User: The target is a ferrous iron transporter FeoA-like domain-containing protein from a Planctomycetaceae bacterium: MPVSDQLKPEDNIMPAPLSTFRSGQVVCESLTGEGPEVVRLKRMGICSGRRIDVIQTGDPMILGVVGTRLGISRKLASRVLVSLAETTATDPPPQ

The starting nanobody is: QVQLQESGGGLVQPGGSLRLSCAASGFTIRDNFMNWVRQAPGEGREWVSSIFGDEGITYYADSVKGRFTIARDNVKNTLYLLMDSLKSDDTAVYYCARVPPDGDNTNGYVDSWGQGTQVTVSS

Computed backbone of the complex, before any changes:
């Protein structure tokens, strides 16, 4: 899509709760909150820097994490702050 | 028609406090990912804080954690940012922003901005 006169997407992109994503690859930026919910997320392999595939939105959400599919409630997913996996500067487009 | 209107900015000394408000109309803030974003002169927009979900889960950038508090009043449909221990680095225009949770292209995209309110922290 041509974007010659539009603001660049990164001007309107911010990290967002995992629960707001419909599909695609994201990277965990941080976990929010304290106590047992954060511990549960870490035990599921969800931690800062982790790539997460959003396979299906909903409640539960279906994710791919470290080669394993898992279901996570939208409430728990909301504790995970993510960004798009391809938001790093200079990433080349896939062939 | 979605509208967001910020208020409460002003000039304050370092260590001071302010409360920003964002009156929302045309949608229910409880049902949306609501955000505070700031922009310092000559810089890009920086995410500050967010609130999401029926439970009101709150999120904070590291630079403001422990000093700022996001809150909302679902009856008045109004978002707040309580800012304490203000520093010169907090000087910026503060915007209220909506990211719809179910949108087809929402992957962190803001679909509505307010016009902003200026916060100036100067000794």
């Amino acid at each position: 899509m041509p974007v010659s006169d539009q603001l660049k997407p990164e001007d309107n992109i911010m990290p967002a709760p995992l629960s707001t994503f419909r599909s695609g690859q994201v990277v965990c930026e941080s976990l929010t909150g304290e106590g047992p919910e954060v511990v549960r997320l870490k035990r599921m392999g969800i931690c800062s820097g982790r790539r997460i595939d959003v396979i299906q939105t909903g409640d539960p959400m279906i994710l791919g994490v470290v080669g394993t599919r898992l279901g996570i409630s939208r409430k728990l997913a909301s504790r995970v702050l993510v960004s798009l996996a391809e938001t790093t500067a200079t990433d080349p487009p896939p062939q | 028609q979605v509208q967001l209107q910020e208020s409460g900015g002003g000039l304050v000394q370092p260590g001071g406090s302010l409360r920003l408000s964002c009156a929302a109309s045309g949608f229910t803030i409880r049902d949306n990912f609501m955000n505070w974003v700031r922009q310092a002169p000559g810089e890009g927009r920086e995410w500050v804080s967010s609130i999401f979900g029926d439970e009101g889960i709150t999120y904070y950038a590291d630079s403001v954690k422990g000093r700022f508090t996001i809150a909302r009043d679902n009856v008045k449909n109004t978002l707040y940012l309580l800012m304490d221990s203000l520093k010169s680095d907090d000087t910026a225009v503060y915007y209220c922003a909506r990211v719809p949770p179910d949108g087809d292209n929402t992957n962190g995209y803001v679909d509505s901005w307010g016009q902003g309110t200026q916060v100036t922290v100067s000794s």

Where do they meet?

Reply: The site centres on the target's N12 to P17 loop, together with T20, F21, T32, S78, L81 and L84. The nanobody's CDR3 forms backbone hydrogen bonds with that loop, its framework surrounds target M14, and CDR1 and CDR2 cover target P17. Numbering is sequential along each chain, not by an antibody scheme. All structures and outcomes here are computed, with no binding measured.

User: What does binder edit N107->W do?

Reply: N107, in CDR3, touches target F21 and L84. The candidate comes out about level with the start, which remains the current lead. Tryptophan contacts target T20, F21 and R22 but leaves L84, perhaps an even trade.

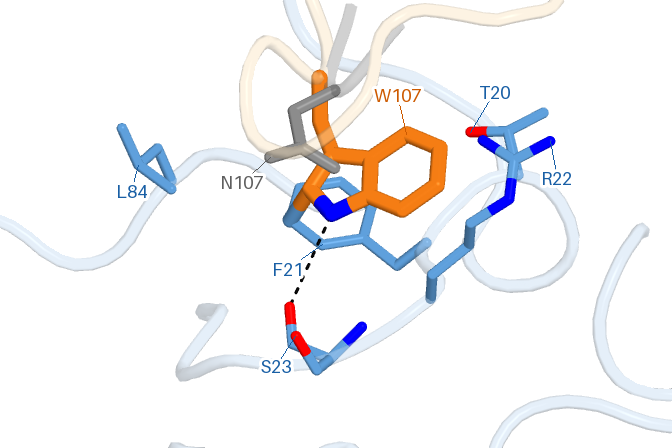
N107->W near target T20, F21, R22 and L84, with the old side chain gray, the new one orange and target residues blue. These views use one predicted model apiece and draw its polar contacts as dashes; some don't hold up in repeat predictions, and the text doesn't count them.

User: And N107->P?

Reply: This replaces the same asparagine, and it comes out ahead in the prediction, becoming the current lead. Proline keeps target F21 and L84. The pose shifts, and binder T106 takes over from Y109 against target I13. Proline's rigid ring may hold CDR3 in a suitable shape.

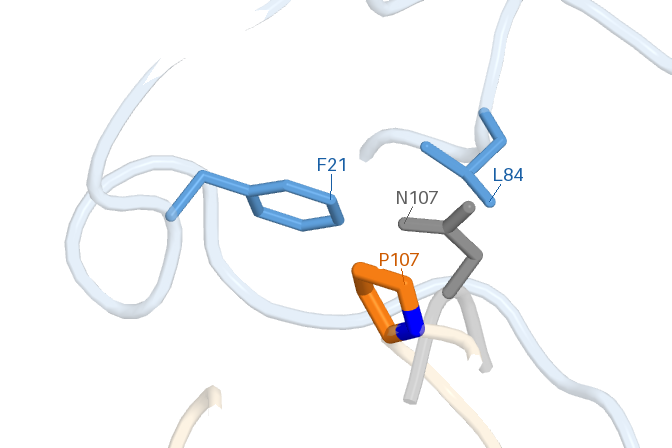
N107->P beside target F21 and L84, with the old binder laid onto the new pose.

User: What about G108->E?

Reply: G108, in CDR3, forms a backbone hydrogen bond with target M14. The candidate is far less likely to bind, by the model. No reliable pose emerges, so contacts cannot explain it, though a charged side chain may suit these nonpolar surroundings poorly.

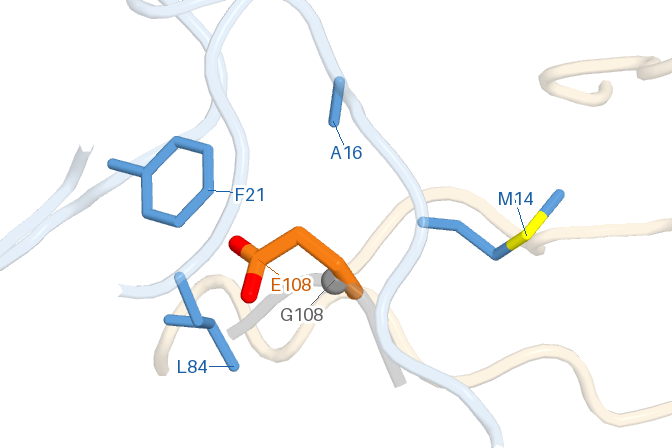
G108->E with target M14, A16, F21 and L84.

User: How does P101->V fare?

Reply: P101, in CDR3, has no consistent target contact. Valine comes out ahead and joins P107 in the current lead. It rests against target T20 in a shifted pose, so either the added contact or a freer backbone could be helping.

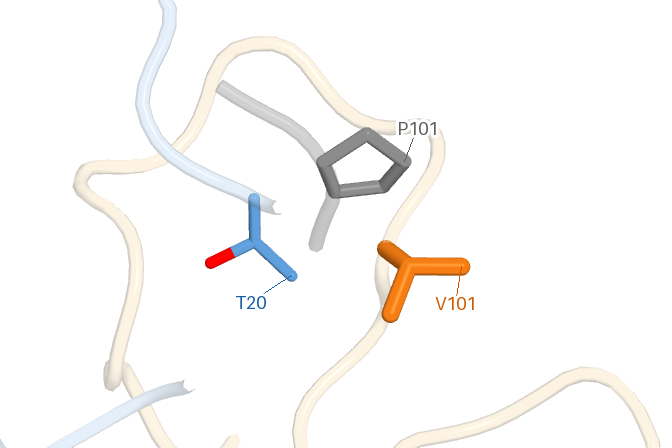
P101->V beside target T20.

User: And its neighbour, D102->N?

Reply: D102 also lacks a lasting contact. The prediction hardly moves, and the edit is not kept. Asparagine stays clear of the target too, although binder V110 gains contact with target N12. The charge here seems unimportant.

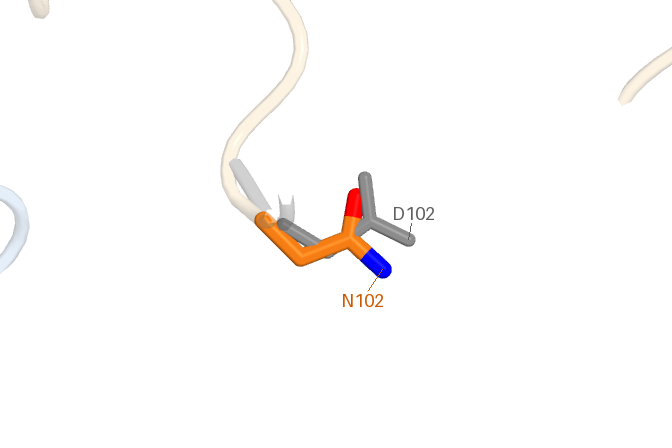
D102->N, with no target residue close enough to draw.

User: What happens with Y109->D?

Reply: Y109, in CDR3, lies against target N12 and I13. This candidate falls behind the current lead. The pose moves and aspartate only grazes target L7, suggesting that a short, acidic side chain serves this spot poorly.

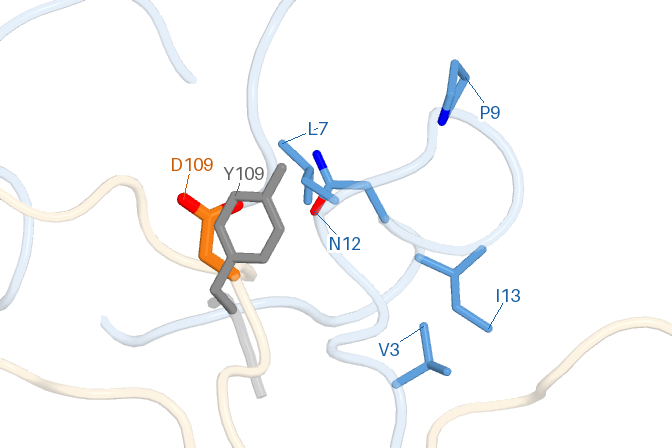
Y109->D with target L7, N12 and I13.

User: What about F33->M in CDR1?

Reply: F33 sits on target A16 and P17. Methionine comes out far ahead in the prediction and enters the current lead. It touches the same pair, while binder V37, W47 and Y59 gain contacts with target M14, P15 and P17, respectively. Binder N35 and V99 lose target M14, and F52 loses target S78. A flexible nonpolar chain may let this face settle better than the ring does.

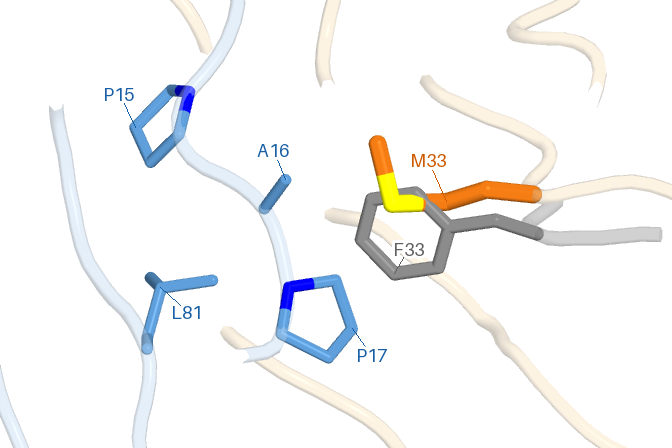
F33->M with target P15, A16, P17 and L81.

User: And Y109->R?

Reply: Y109 now touches only target N12. The result is roughly a tie, so tyrosine stays. Arginine just brushes target N12 and I13, which suggests close packing here is dispensable, and that aspartate's trouble is its charge or shortness.

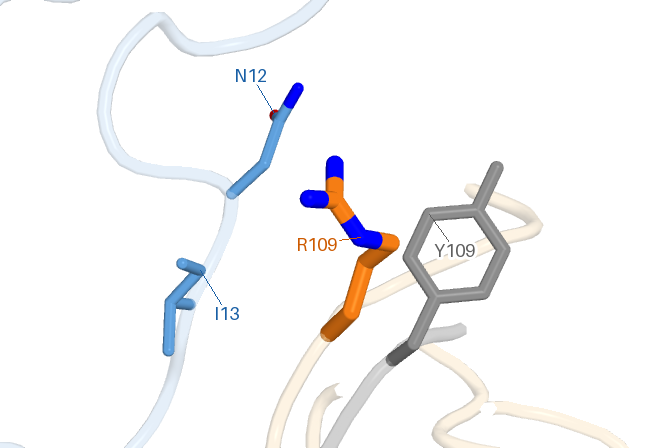
Y109->R beside target N12 and I13.

User: What does reversing the earlier edit, P107->N, do?

Reply: P107 now rests on target T20 and F21. The reversal lands far behind, and proline stays. Asparagine scarcely reaches target F21 and L84. The pose shifts, and binder M33 loses target P17, despite new contacts elsewhere in CDR3. This fits the idea that proline shapes the loop.

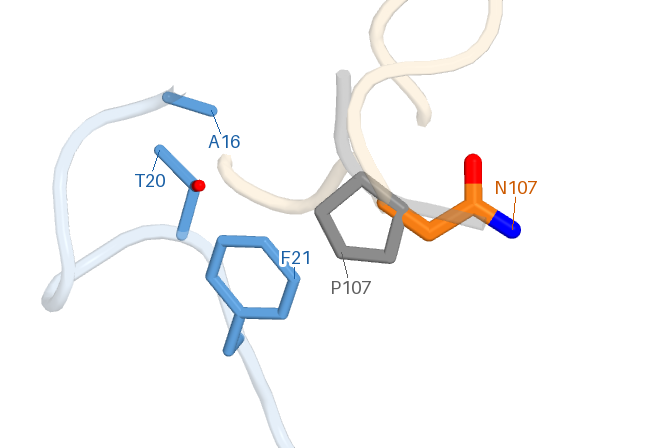
P107->N with target A16, T20 and F21.

User: How about G108->H?

Reply: Glycine offers just its backbone bond to target M14. By the model, histidine makes binding far less likely. It keeps that bond, adds another, and touches target I13, M14, A16, F21, S83 and L84, while binder M33 loses target P17. Fitting the ring in may strain the wider interface.

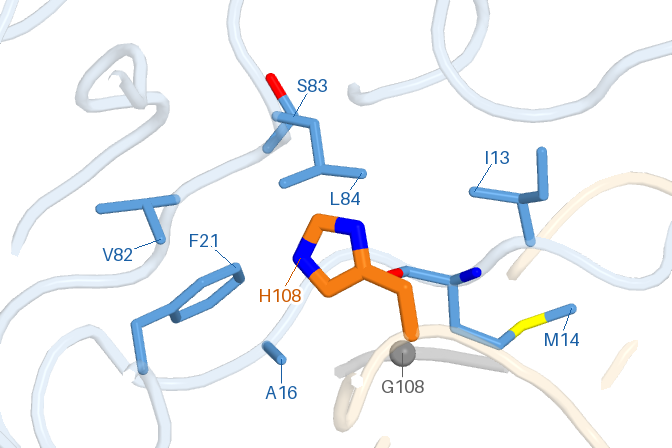
G108->H among target I13, M14, A16, F21, S83 and L84.

User: And T106->L?

Reply: T106, in CDR3, contacts target L84. The candidate about matches the current lead and is not carried forward. Leucine touches target I13 instead, apparently exchanging one nonpolar contact for a comparable one.

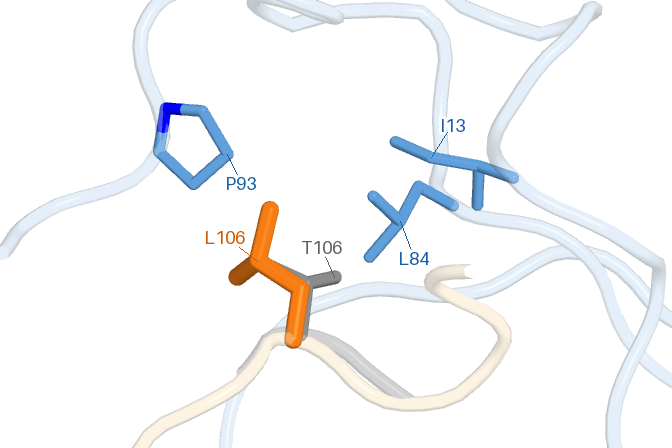
T106->L near target I13 and L84.

User: What does G108->A give?

Reply: This again replaces the glycine bonded to target M14, and it comes out far behind. The bond survives, but the pose moves and binder M33 loses target P17. Even a methyl group may crowd the site or disfavor a backbone shape that glycine allows.

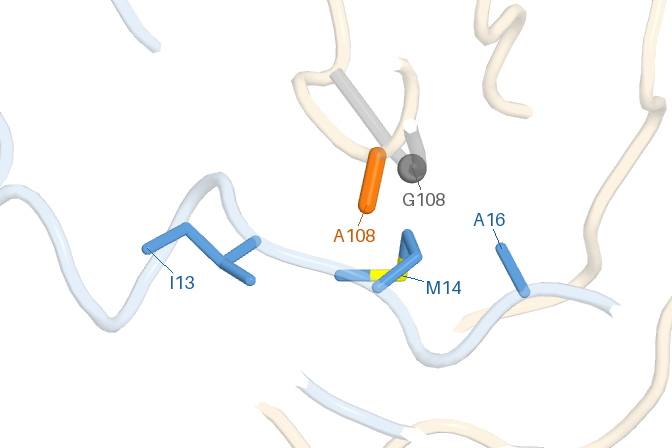
G108->A with target I13, M14 and A16.

User: What about V110->L?

Reply: V110, in CDR3, bonds to the backbone of target N12 and nestles against N12 and M14. Leucine is far less likely to bind, by the model. It preserves those contacts, but binder M33, V37 and W47 lose target A16, M14 and P15, respectively. The extra bulk probably pushes that face off the loop, outweighing new contacts from binder R45 and F52.

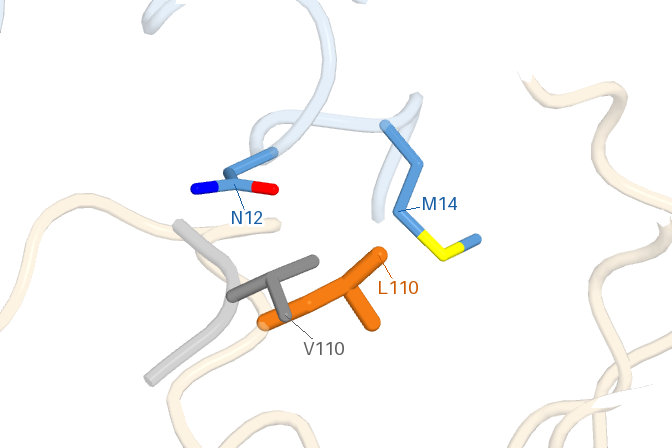
V110->L beside target N12 and M14.

User: And Y59->H in CDR2?

Reply: Y59 touches target P17, T32 and L81 and hydrogen bonds to the S78 backbone. The prediction puts histidine far behind. It bonds to target S30 and contacts T32, R79 and L81, but gives up P17 and S78, while binder F52 loses target T20. Tyrosine's longer reach and hydroxyl likely matter.

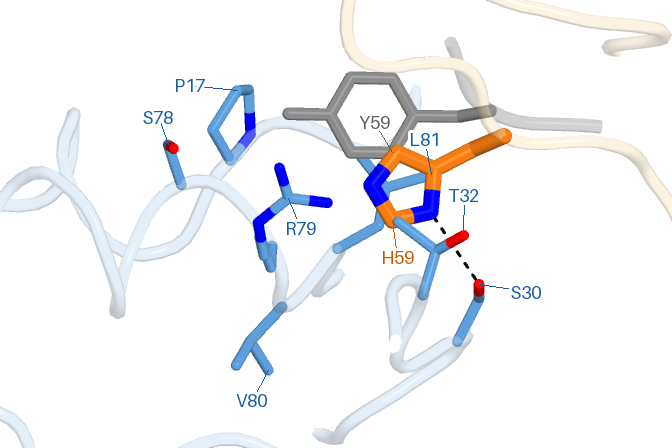
Y59->H with target P17, S30, T32, S78, R79 and L81.

User: How does G108->F do?

Reply: The glycine's only contact is still its bond to target M14. Phenylalanine comes out behind the current lead. In a shifted pose, it keeps the bond and touches target P15, A16, F21 and V82 to L84. That nonpolar packing may partly repay the cost of losing glycine.

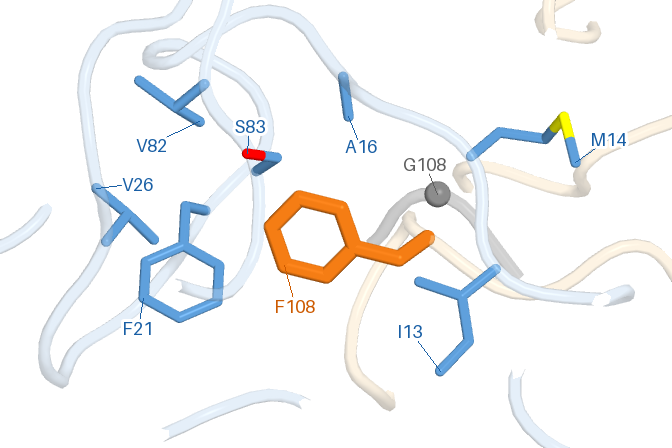
G108->F among target M14, A16, F21, V82 and S83.

User: What about P107->Y?

Reply: Proline covers target T20 and F21. Tyrosine trails it in the prediction. The pose changes and the new ring contacts only target L84, so aromatic bulk seems no substitute for proline's fit.

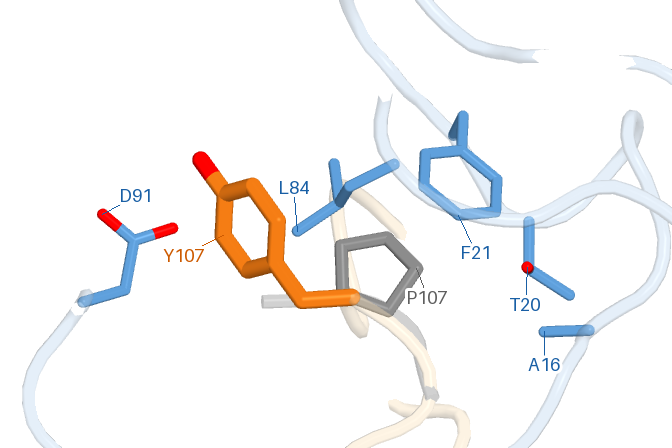
P107->Y with target T20, F21 and L84.

User: And P107->K?

Reply: Against that same proline on target T20 and F21, lysine comes out far behind. It merely skims target L84, the pose shifts, and binder T58 loses its hydrogen bond to target T32. Despite other CDR3 contacts gained, a flexible, charged residue probably supplies neither proline's rigidity nor its compact nonpolar surface.

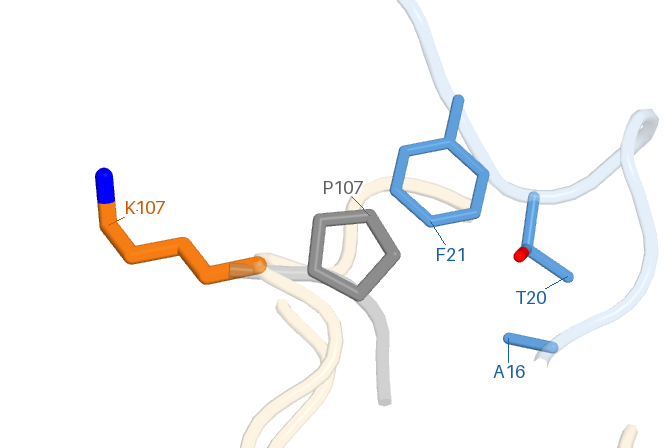
P107->K with target A16, T20 and F21.

User: Which candidate is best overall?

Reply: The one carrying F33->M, P101->V and N107->P, which comes out far ahead of the start and has a confidently predicted interface: QVQLQESGGGLVQPGGSLRLSCAASGFTIRDNMMNWVRQAPGEGREWVSSIFGDEGITYYADSVKGRFTIARDNVKNTLYLLMDSLKSDDTAVYYCARVPVDGDNTPGYVDSWGQGTQVTVSS

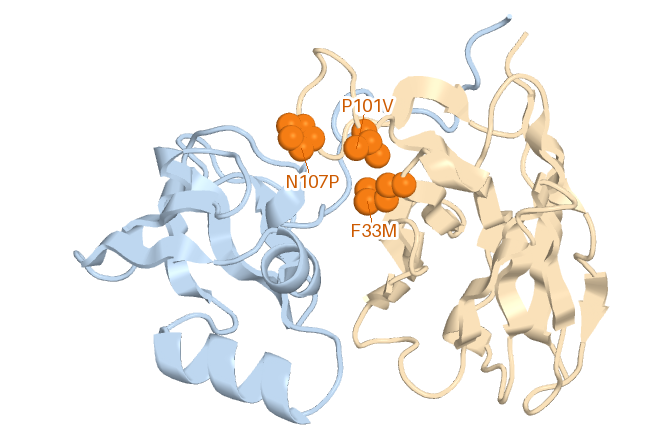
The whole final complex, with the target pale blue, the binder pale orange, and M33, V101 and P107 as orange spheres.

User: What does this target want from a binder?

Reply: The predictions favor a CDR3 whose backbone pairs with target N12 and M14, with glycine at binder position 108, a compact valine at 110, and proline at 107 against target T20 and F21. They prefer valine to proline at 101, though its contact with target T20 does not persist in the final design. Outside CDR3, they favor a flexible methionine at 33 over target A16 and P17, and tyrosine at 59 spanning target P17, T32, S78 and L81. Binder V37, W47, F52, T58 and W113 also form the interface, but no edit tests them.

Binder positions 102 and 106 tolerate the edits tried, and 109 accepts arginine but not aspartate. The predictions disfavor replacing G108 or P107, enlarging V110 or shortening Y59, even when the substitute touches more of the target.